A methionine at the very start of the target, outside its helices, offers a long, flexible hydrophobic side chain beside a helical surface rich in glutamates. The target is the exodeoxyribonuclease 7 small subunit from Colwellia psychrerythraea, and the binder is a nanobody, numbered sequentially along its chain. All structures and binding outcomes here are computed, and none has been measured.

Target: MAKKKLENLSFEESLNELDTIVQSLEQGELSLEESMTLFERGLNLSQLSQVKLQAAEQKVQILLDKNGTAKLTDFDSSAGES

Starting nanobody: DVQLQESGGGLVQAGGSLRLSCAASGSTDSIILIGWWRQAPGKEREFVARIVGGETTTLADSVKGRFTISIDSAENTLALQMNRLKPEDTAVYYCFARALGDYWGQGTQVTVSS

Predicted starting complex, target first:
Amino acid sequence: MAKKKLENLSFEESLNELDTIVQSLEQGELSLEESMTLFERGLNLSQLSQVKLQAAEQKVQILLDKNGTAKLTDFDSSAGES
Amino acid sequence: DVQLQESGGGLVQAGGSLRLSCAASGSTDSIILIGWWRQAPGKEREFVARIVGGETTTLADSVKGRFTISIDSAENTLALQMNRLKPEDTAVYYCFARALGDYWGQGTQVTVSS
Repeated sequence: MAKKKLENLSFEESLNELDTIVQSLEQGELSLEESMTLFERGLNLSQLSQVKLQAAEQKVQILLDKNGTAKLTDFDSSAGES
Repeated sequence: DVQLQESGGGLVQAGGSLRLSCAASGSTDSIILIGWWRQAPGKEREFVARIVGGETTTLADSVKGRFTISIDSAENTLALQMNRLKPEDTAVYYCFARALGDYWGQGTQVTVSS
């Protein structure tokens, strides 16, 4: 209905919309202009989904590094103070 | 899920005008295509007008120049302005939306008398 801005969609919302766009394009009942509208939105959704996924993966790696570093640092630091 | 509710149907003389409304509720942000189809007695349901991606409009050849389709984003409503109505426009008009699935309203009767 009202077109939500792409940056305001959740990851799940983006994937669901992308799936719906692909199904509609595959049915072949759309005009060329309509198909171009959905295709352009689908490309933008695909790119935004990739960016969100990459950001999530990077955040997980930072958290894993901090936990691993903190764990090793605590072990080594405790030996020094005893 | 999307729920659709049509309103604005009725009886009008040939040459007259009607404005149909379709109120959408539920998961409306997932809608990529919304429009109007109609079914006259004894006939198959036929396409009337639609908006794709919230911006690209298409009308059936039989209604071009007479009907206008629009979206009110603030109200989540789809409108069909029908001008210069003809008896052959008599039908039940259905609101249709495509999201994760296809959703239909219950329909509103439009009757055009000669």

## Variant 1: CDR3

R98→L replaces a binder arginine that lies against target T20 and hydrogen-bonds to target Q27. With it in place, the binder is predicted to bind worse. The variant cannot be placed reliably, but leucine has no way to make that hydrogen bond, a plausible cost.

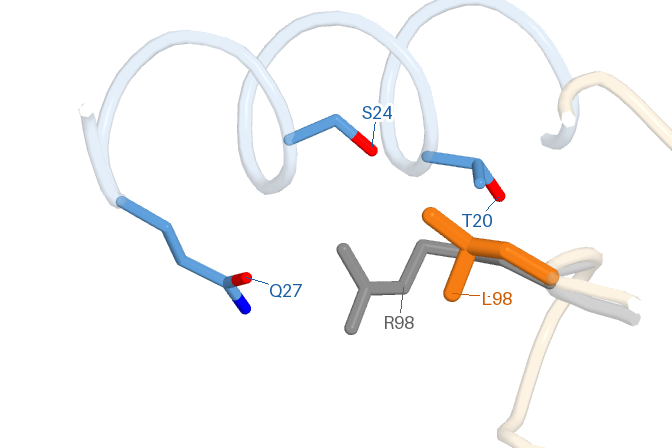
R98→L near target T20, S24 and Q27, with the old side chain gray, the new one orange and target residues blue. Here and below, any dashes link polar atoms that lie close in one sampled model; some don't hold up in repeat predictions, and the text doesn't count them.

## Variant 2: all three CDRs

I34→V/R50→L/T58→L/R98→Y alters binder I34, which touches target M1, and R98 again. It also removes R50's salt bridge to target E34, its hydrogen bond to the target E29 backbone, and T58's hydrogen bond to E34. Predicted engagement fades sharply, and no dependable binding geometry emerges. Leucines facing a carboxylate are a likely problem, though no replacement is tested separately.

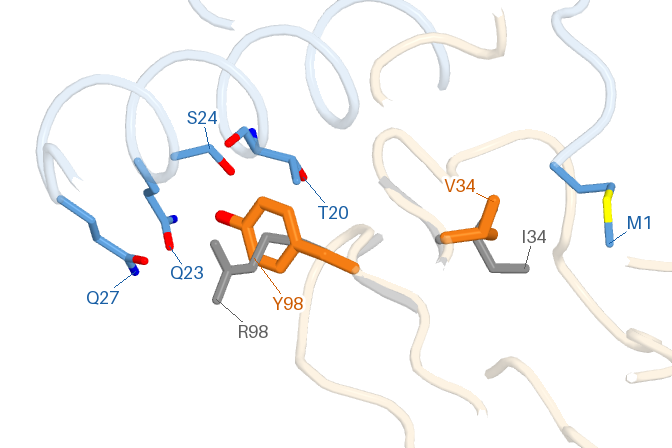
R98→Y and I34→V laid onto the earlier design's pose, near target M1, T20 and Q27.

## Variant 3: CDR3

D102→T changes a binder aspartate with no steady target contact. In the prediction it appears detrimental to binding. The variant's placement is uncertain, and the contacts do not explain the loss.

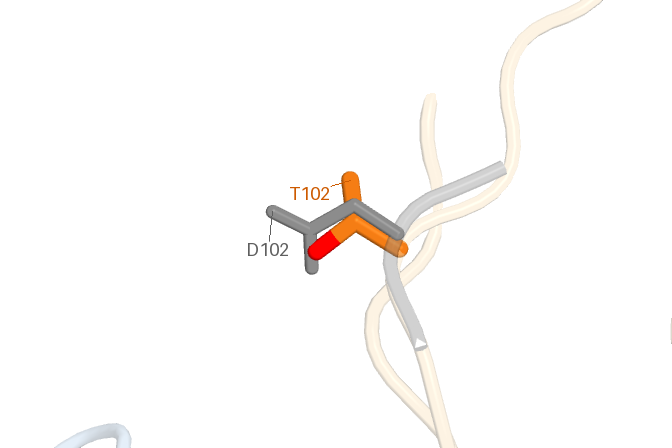
D102→T, with no target residue close enough to draw.

## Variant 4: all three CDRs

I32→V/I34→L/R50→Y/R98→N shortens binder I32, which nestles against target E17, T20, I21 and L38. It also changes the M1 contact at position 34 and both interface arginines. The computed effect is strongly negative, with no trustworthy model of the complex. Thinner packing and the missing salt bridge could both contribute.

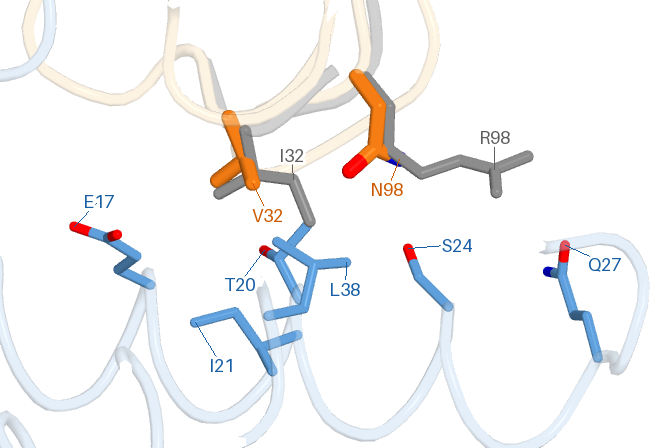
I32→V and R98→N laid onto the earlier design's pose, near target T20, I21, Q27 and L38.

## Variant 5: CDR1 and CDR2

I31→Q/I34→L/R50→T replaces two binder isoleucines touching target M1 and the arginine paired with target E34. Together they make the binder a much poorer predicted partner, with no clear position on the target. Every variant lacking R50 has fared this badly, which suggests its charge matters, although other replacements always accompany it.

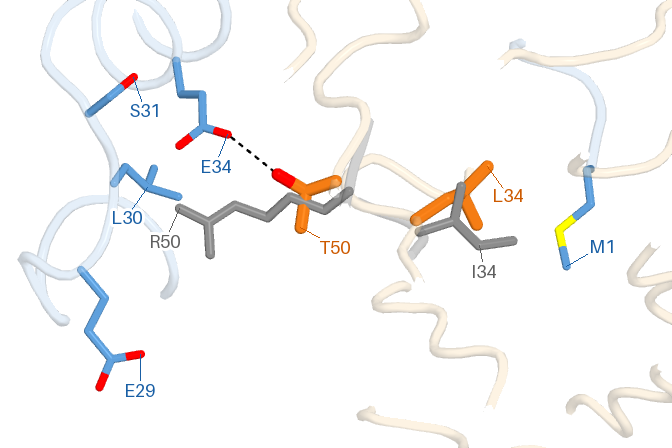
R50→T and I34→L near target M1, E29 and E34.

## Variant 6: CDR1 and CDR3

D29→E/I32→Q/R98→H/A99→Y changes binder D29, which rests on target K4, along with I32, R98 and A99, whose backbone hydrogen-bonds to target T20. The result is a large predicted setback, and the binding geometry is unresolved. A flexible amide may suit target I21 and L38 poorly, or tyrosine may crowd the helix at T20.

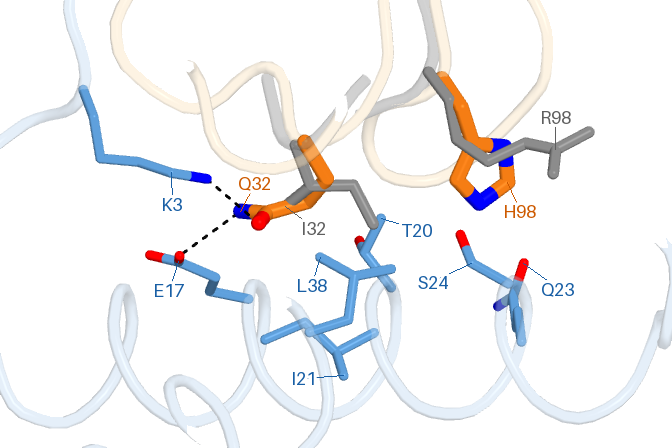
I32→Q and R98→H near target T20, I21, S24 and L38.

## Variant 7: all three CDRs

I34→M/G53→L/R98→Q revisits binder I34 and R98 and adds a side chain at G53, which only grazes target K3, T37 and L38. The binder is expected to bind about as well as before.

Binder M34 still touches target M1, L53 lies against K3, T37, L38 and R41, and Q98 hydrogen-bonds to S24 and Q27. Binder I32 loses target E17, and binder E55 loses T37, so gains and losses may cancel. Arginine seems dispensable at 98 in this combination. The starting design remains the best so far.

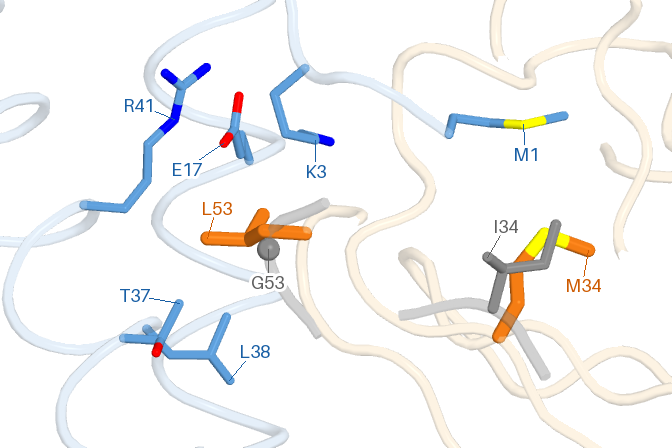
G53→L and I34→M near target M1, K3, T37, L38 and R41.

## Variant 8: CDR2

G53→F/G54→D/T56→V replaces binder G53, its neighbour G54, which skims target M1, and T56, which touches target E33 and E34 and hydrogen-bonds to T37. Modelled engagement intensifies greatly, and this becomes the best design so far.

Binder F53 settles against target K3, L38 and R41, D54 meets A2, and V56 rests on E33, E34 and T37 without the hydrogen bond. Binder R50 adds packing on E34, while E55 leaves T37. The ring plausibly fills space glycine left empty, between a leucine and the hydrocarbon stems of basic residues, but the three replacements share the credit.

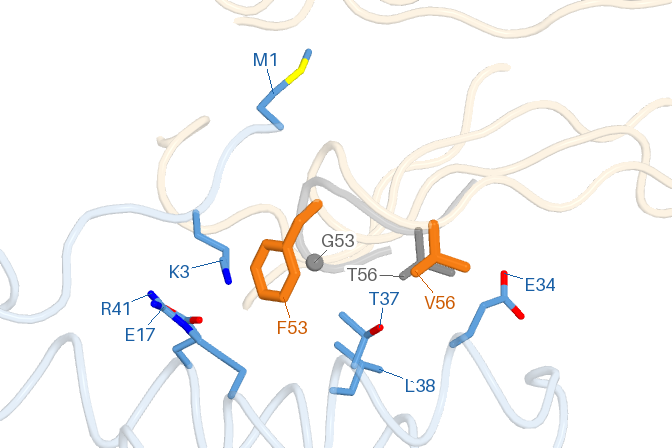
G53→F and T56→V near target K3, E34, T37, L38 and R41.

## Variant 9: CDR1 and CDR3

D29→Y/S30→L/G101→E/D102→T changes binder D29, beside target K4, and three residues without steady contacts. The set appears beneficial to predicted binding, and all four are carried forward.

Binder Y29 spans target K4 and E13, and binder L30 reaches N16 and E17. Binder V52 and F53 gain T37, while A99 loses its bond to T20, L100 leaves N16 and R50 loses its added packing. The wider CDR1 surface is the likeliest benefit, since binder E101 and T102 make no steady contact. D102→T was unfavorable alone and may simply be tolerated here.

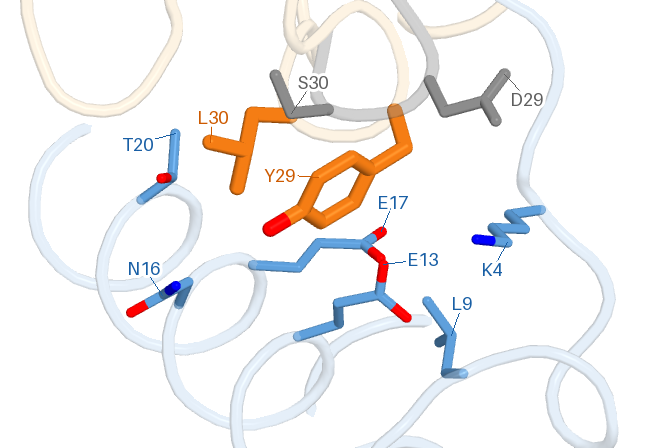
D29→Y and S30→L near target K4, E13, N16 and E17.

## Variant 10: CDR1 and CDR2

Y29→D/L30→S/F53→L reverses those two CDR1 replacements and removes the ring lying on target K3, T37, L38 and R41. The computed effect is strongly negative.

Binder D29 hydrogen-bonds to target K3 through backbone and S30 just brushes it, but neither covers E13, N16 or E17. Binder L53 loses K3 and the backbone bond F53 made with target M1. Despite small gains elsewhere, the reduced coverage probably costs more.

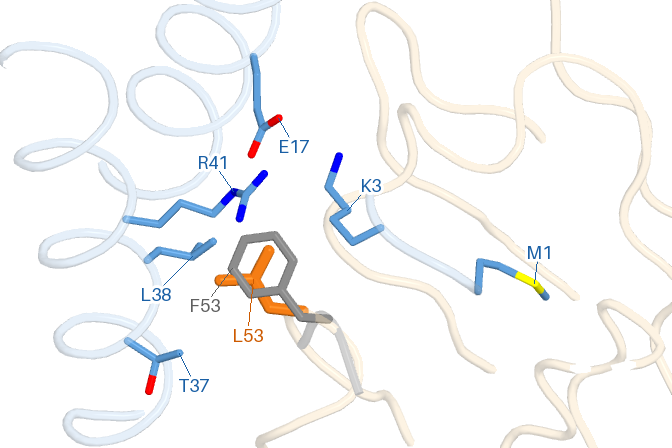
F53→L near target K3, T37, L38 and R41.

## Variant 11: CDR2

F53→L/D54→G/V56→T changes the same ring, binder D54 at target A2, and V56 at target E33, E34 and T37. These make predicted binding much weaker.

Binder L53 keeps the ring's packing partners but not its backbone bond to M1. G54 gives up A2, T56 regains its hydrogen bond to T37, and binder L30 slips off E17. Close packing may matter more here than that hydrogen bond. F53→L recurs in both this loss and the previous one, but is never isolated.

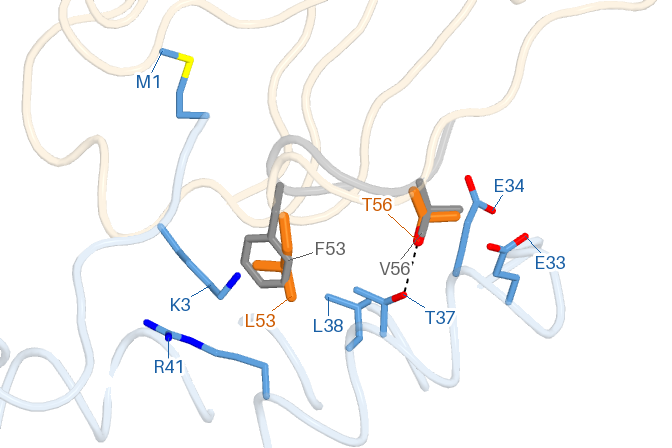
F53→L and V56→T near target K3, E33, E34, T37 and L38.

## Variant 12: CDR1

I32→H replaces the binder isoleucine now resting on target T20, I21 and L38. It is a predicted improvement and becomes the best design so far.

Histidine keeps those partners and also touches and hydrogen-bonds to target S24. Binder I31 gains a backbone bond to M1 and L100 reaches T20, while R50 and F53 lose their bonds to the target backbone. A flat ring with polar nitrogens likely suits this boundary between hydrophobic and hydroxyl-bearing residues. Glutamine, tried only in combination, offers polarity without the ring.

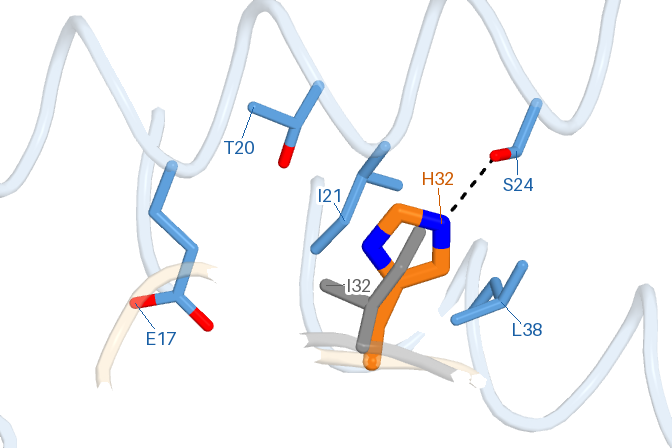
I32→H near target T20, I21, S24 and L38.

## Variant 13: CDR1

L30→F enlarges the binder leucine lying on target N16, E17 and T20. With it, the binder is expected to bind worse.

The ring touches E13, N16 and E17 but not T20. Binder Y29 loses a hydrogen bond to N16 and I31 its backbone bond to M1, although R50 and F53 recover theirs. The extra bulk may displace CDR1 along the helix.

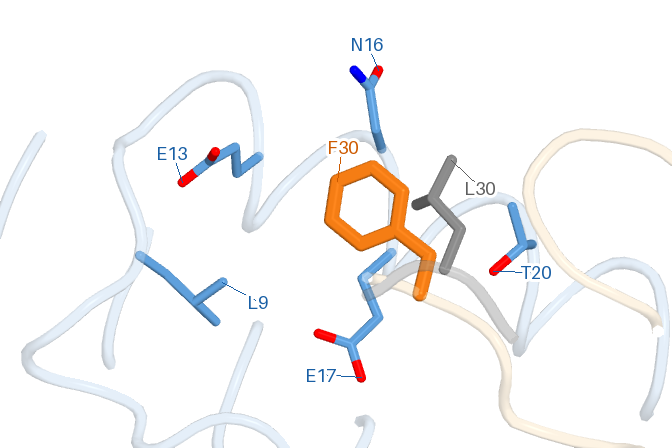
L30→F near target E13, N16, E17 and T20.

## Variant 14: CDR1

I34→M changes a binder residue now only in light contact with target M1. Predicted engagement remains about steady, and the replacement is not kept. Binder M34 and N76 both settle against M1, but I31 loses its backbone bond there, possibly an even trade.

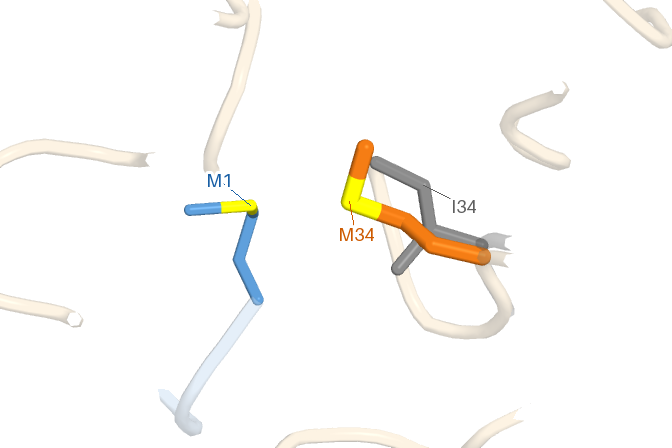
I34→M beside target M1.

## Variant 15: CDR1

L33→K replaces a binder leucine at the fringe of target L30. It appears highly detrimental to predicted binding, leaving no credible docked arrangement. So faint a contact does not explain this; the charge may disturb the loop's own packing.

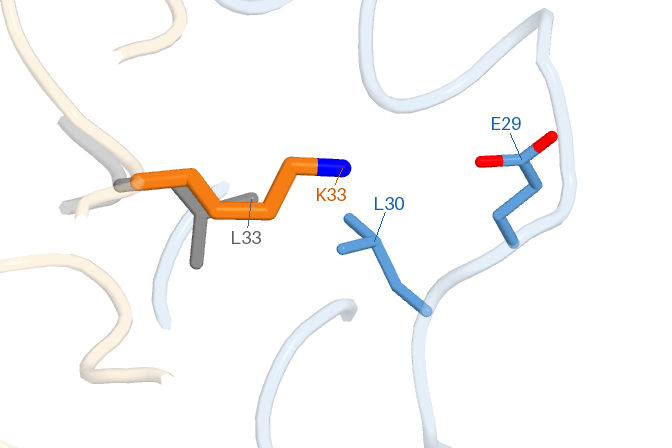
L33→K near target E29 and L30.

## Variant 16: CDR1

Y29→F removes the hydroxyl from a binder ring that lies on target K4 and E13 and hydrogen-bonds to N16. The computed effect is roughly neutral, so tyrosine stays. Phenylalanine keeps K4 and E13 and adds L9, while binder F53 regains its backbone bond to M1. The ring probably matters more than its hydroxyl.

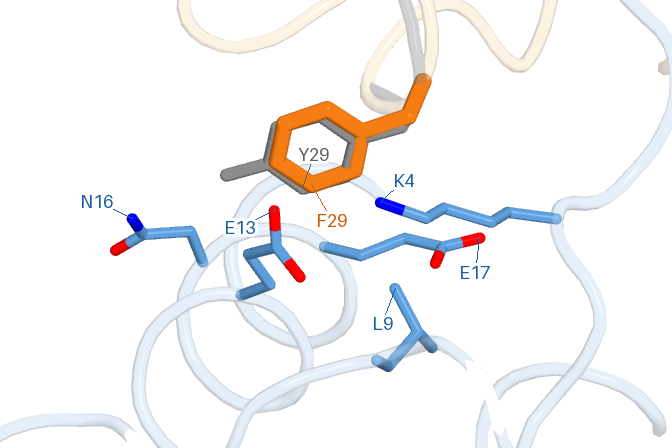
Y29→F near target K4, L9, E13 and N16.

## What the target favors

The best design overall is variant 12, with a confidently modelled interface and far better predicted binding than the start. It carries D29→Y/S30→L/I32→H/G53→F/G54→D/T56→V/G101→E/D102→T.

Final nanobody: DVQLQESGGGLVQAGGSLRLSCAASGSTYLIHLIGWWRQAPGKEREFVARIVFDEVTTLADSVKGRFTISIDSAENTLALQMNRLKPEDTAVYYCFARALETYWGQGTQVTVSS

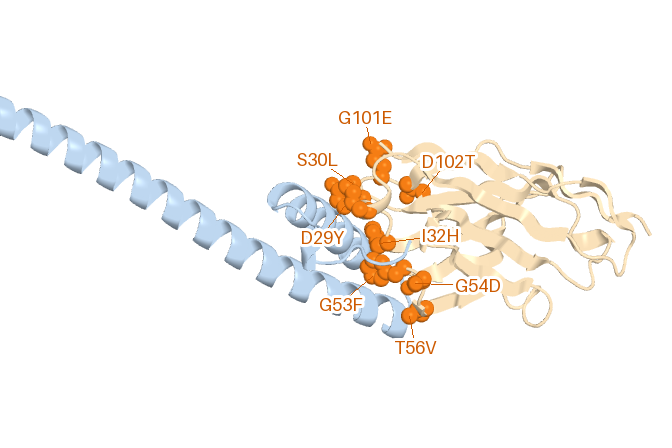
The final complex, with the target pale blue, the binder pale orange and side chains that differ from the start as orange spheres.

The predictions favor an interface carried by CDR1 and CDR2. In CDR1, they favor an aromatic ring at 29 against target K4 and E13, leucine at 30 along N16, E17 and T20, and histidine at 32 bridging I21, L38 and S24. Binder I31 holds target M1.

In CDR2, they favor F53 against target K3, L38 and R41, with D54 at A2 and V56 over E33, E34 and T37, though these are supported only as a group. Binder R50 and T58 give target E34 its polar partners, and binder E55 pairs with K3.

The predictions argue against lysine at binder position 33, phenylalanine at 30 and, in the starting design, leucine at 98. On the weaker evidence of combined replacements, they also discourage removing R50 or shrinking F53.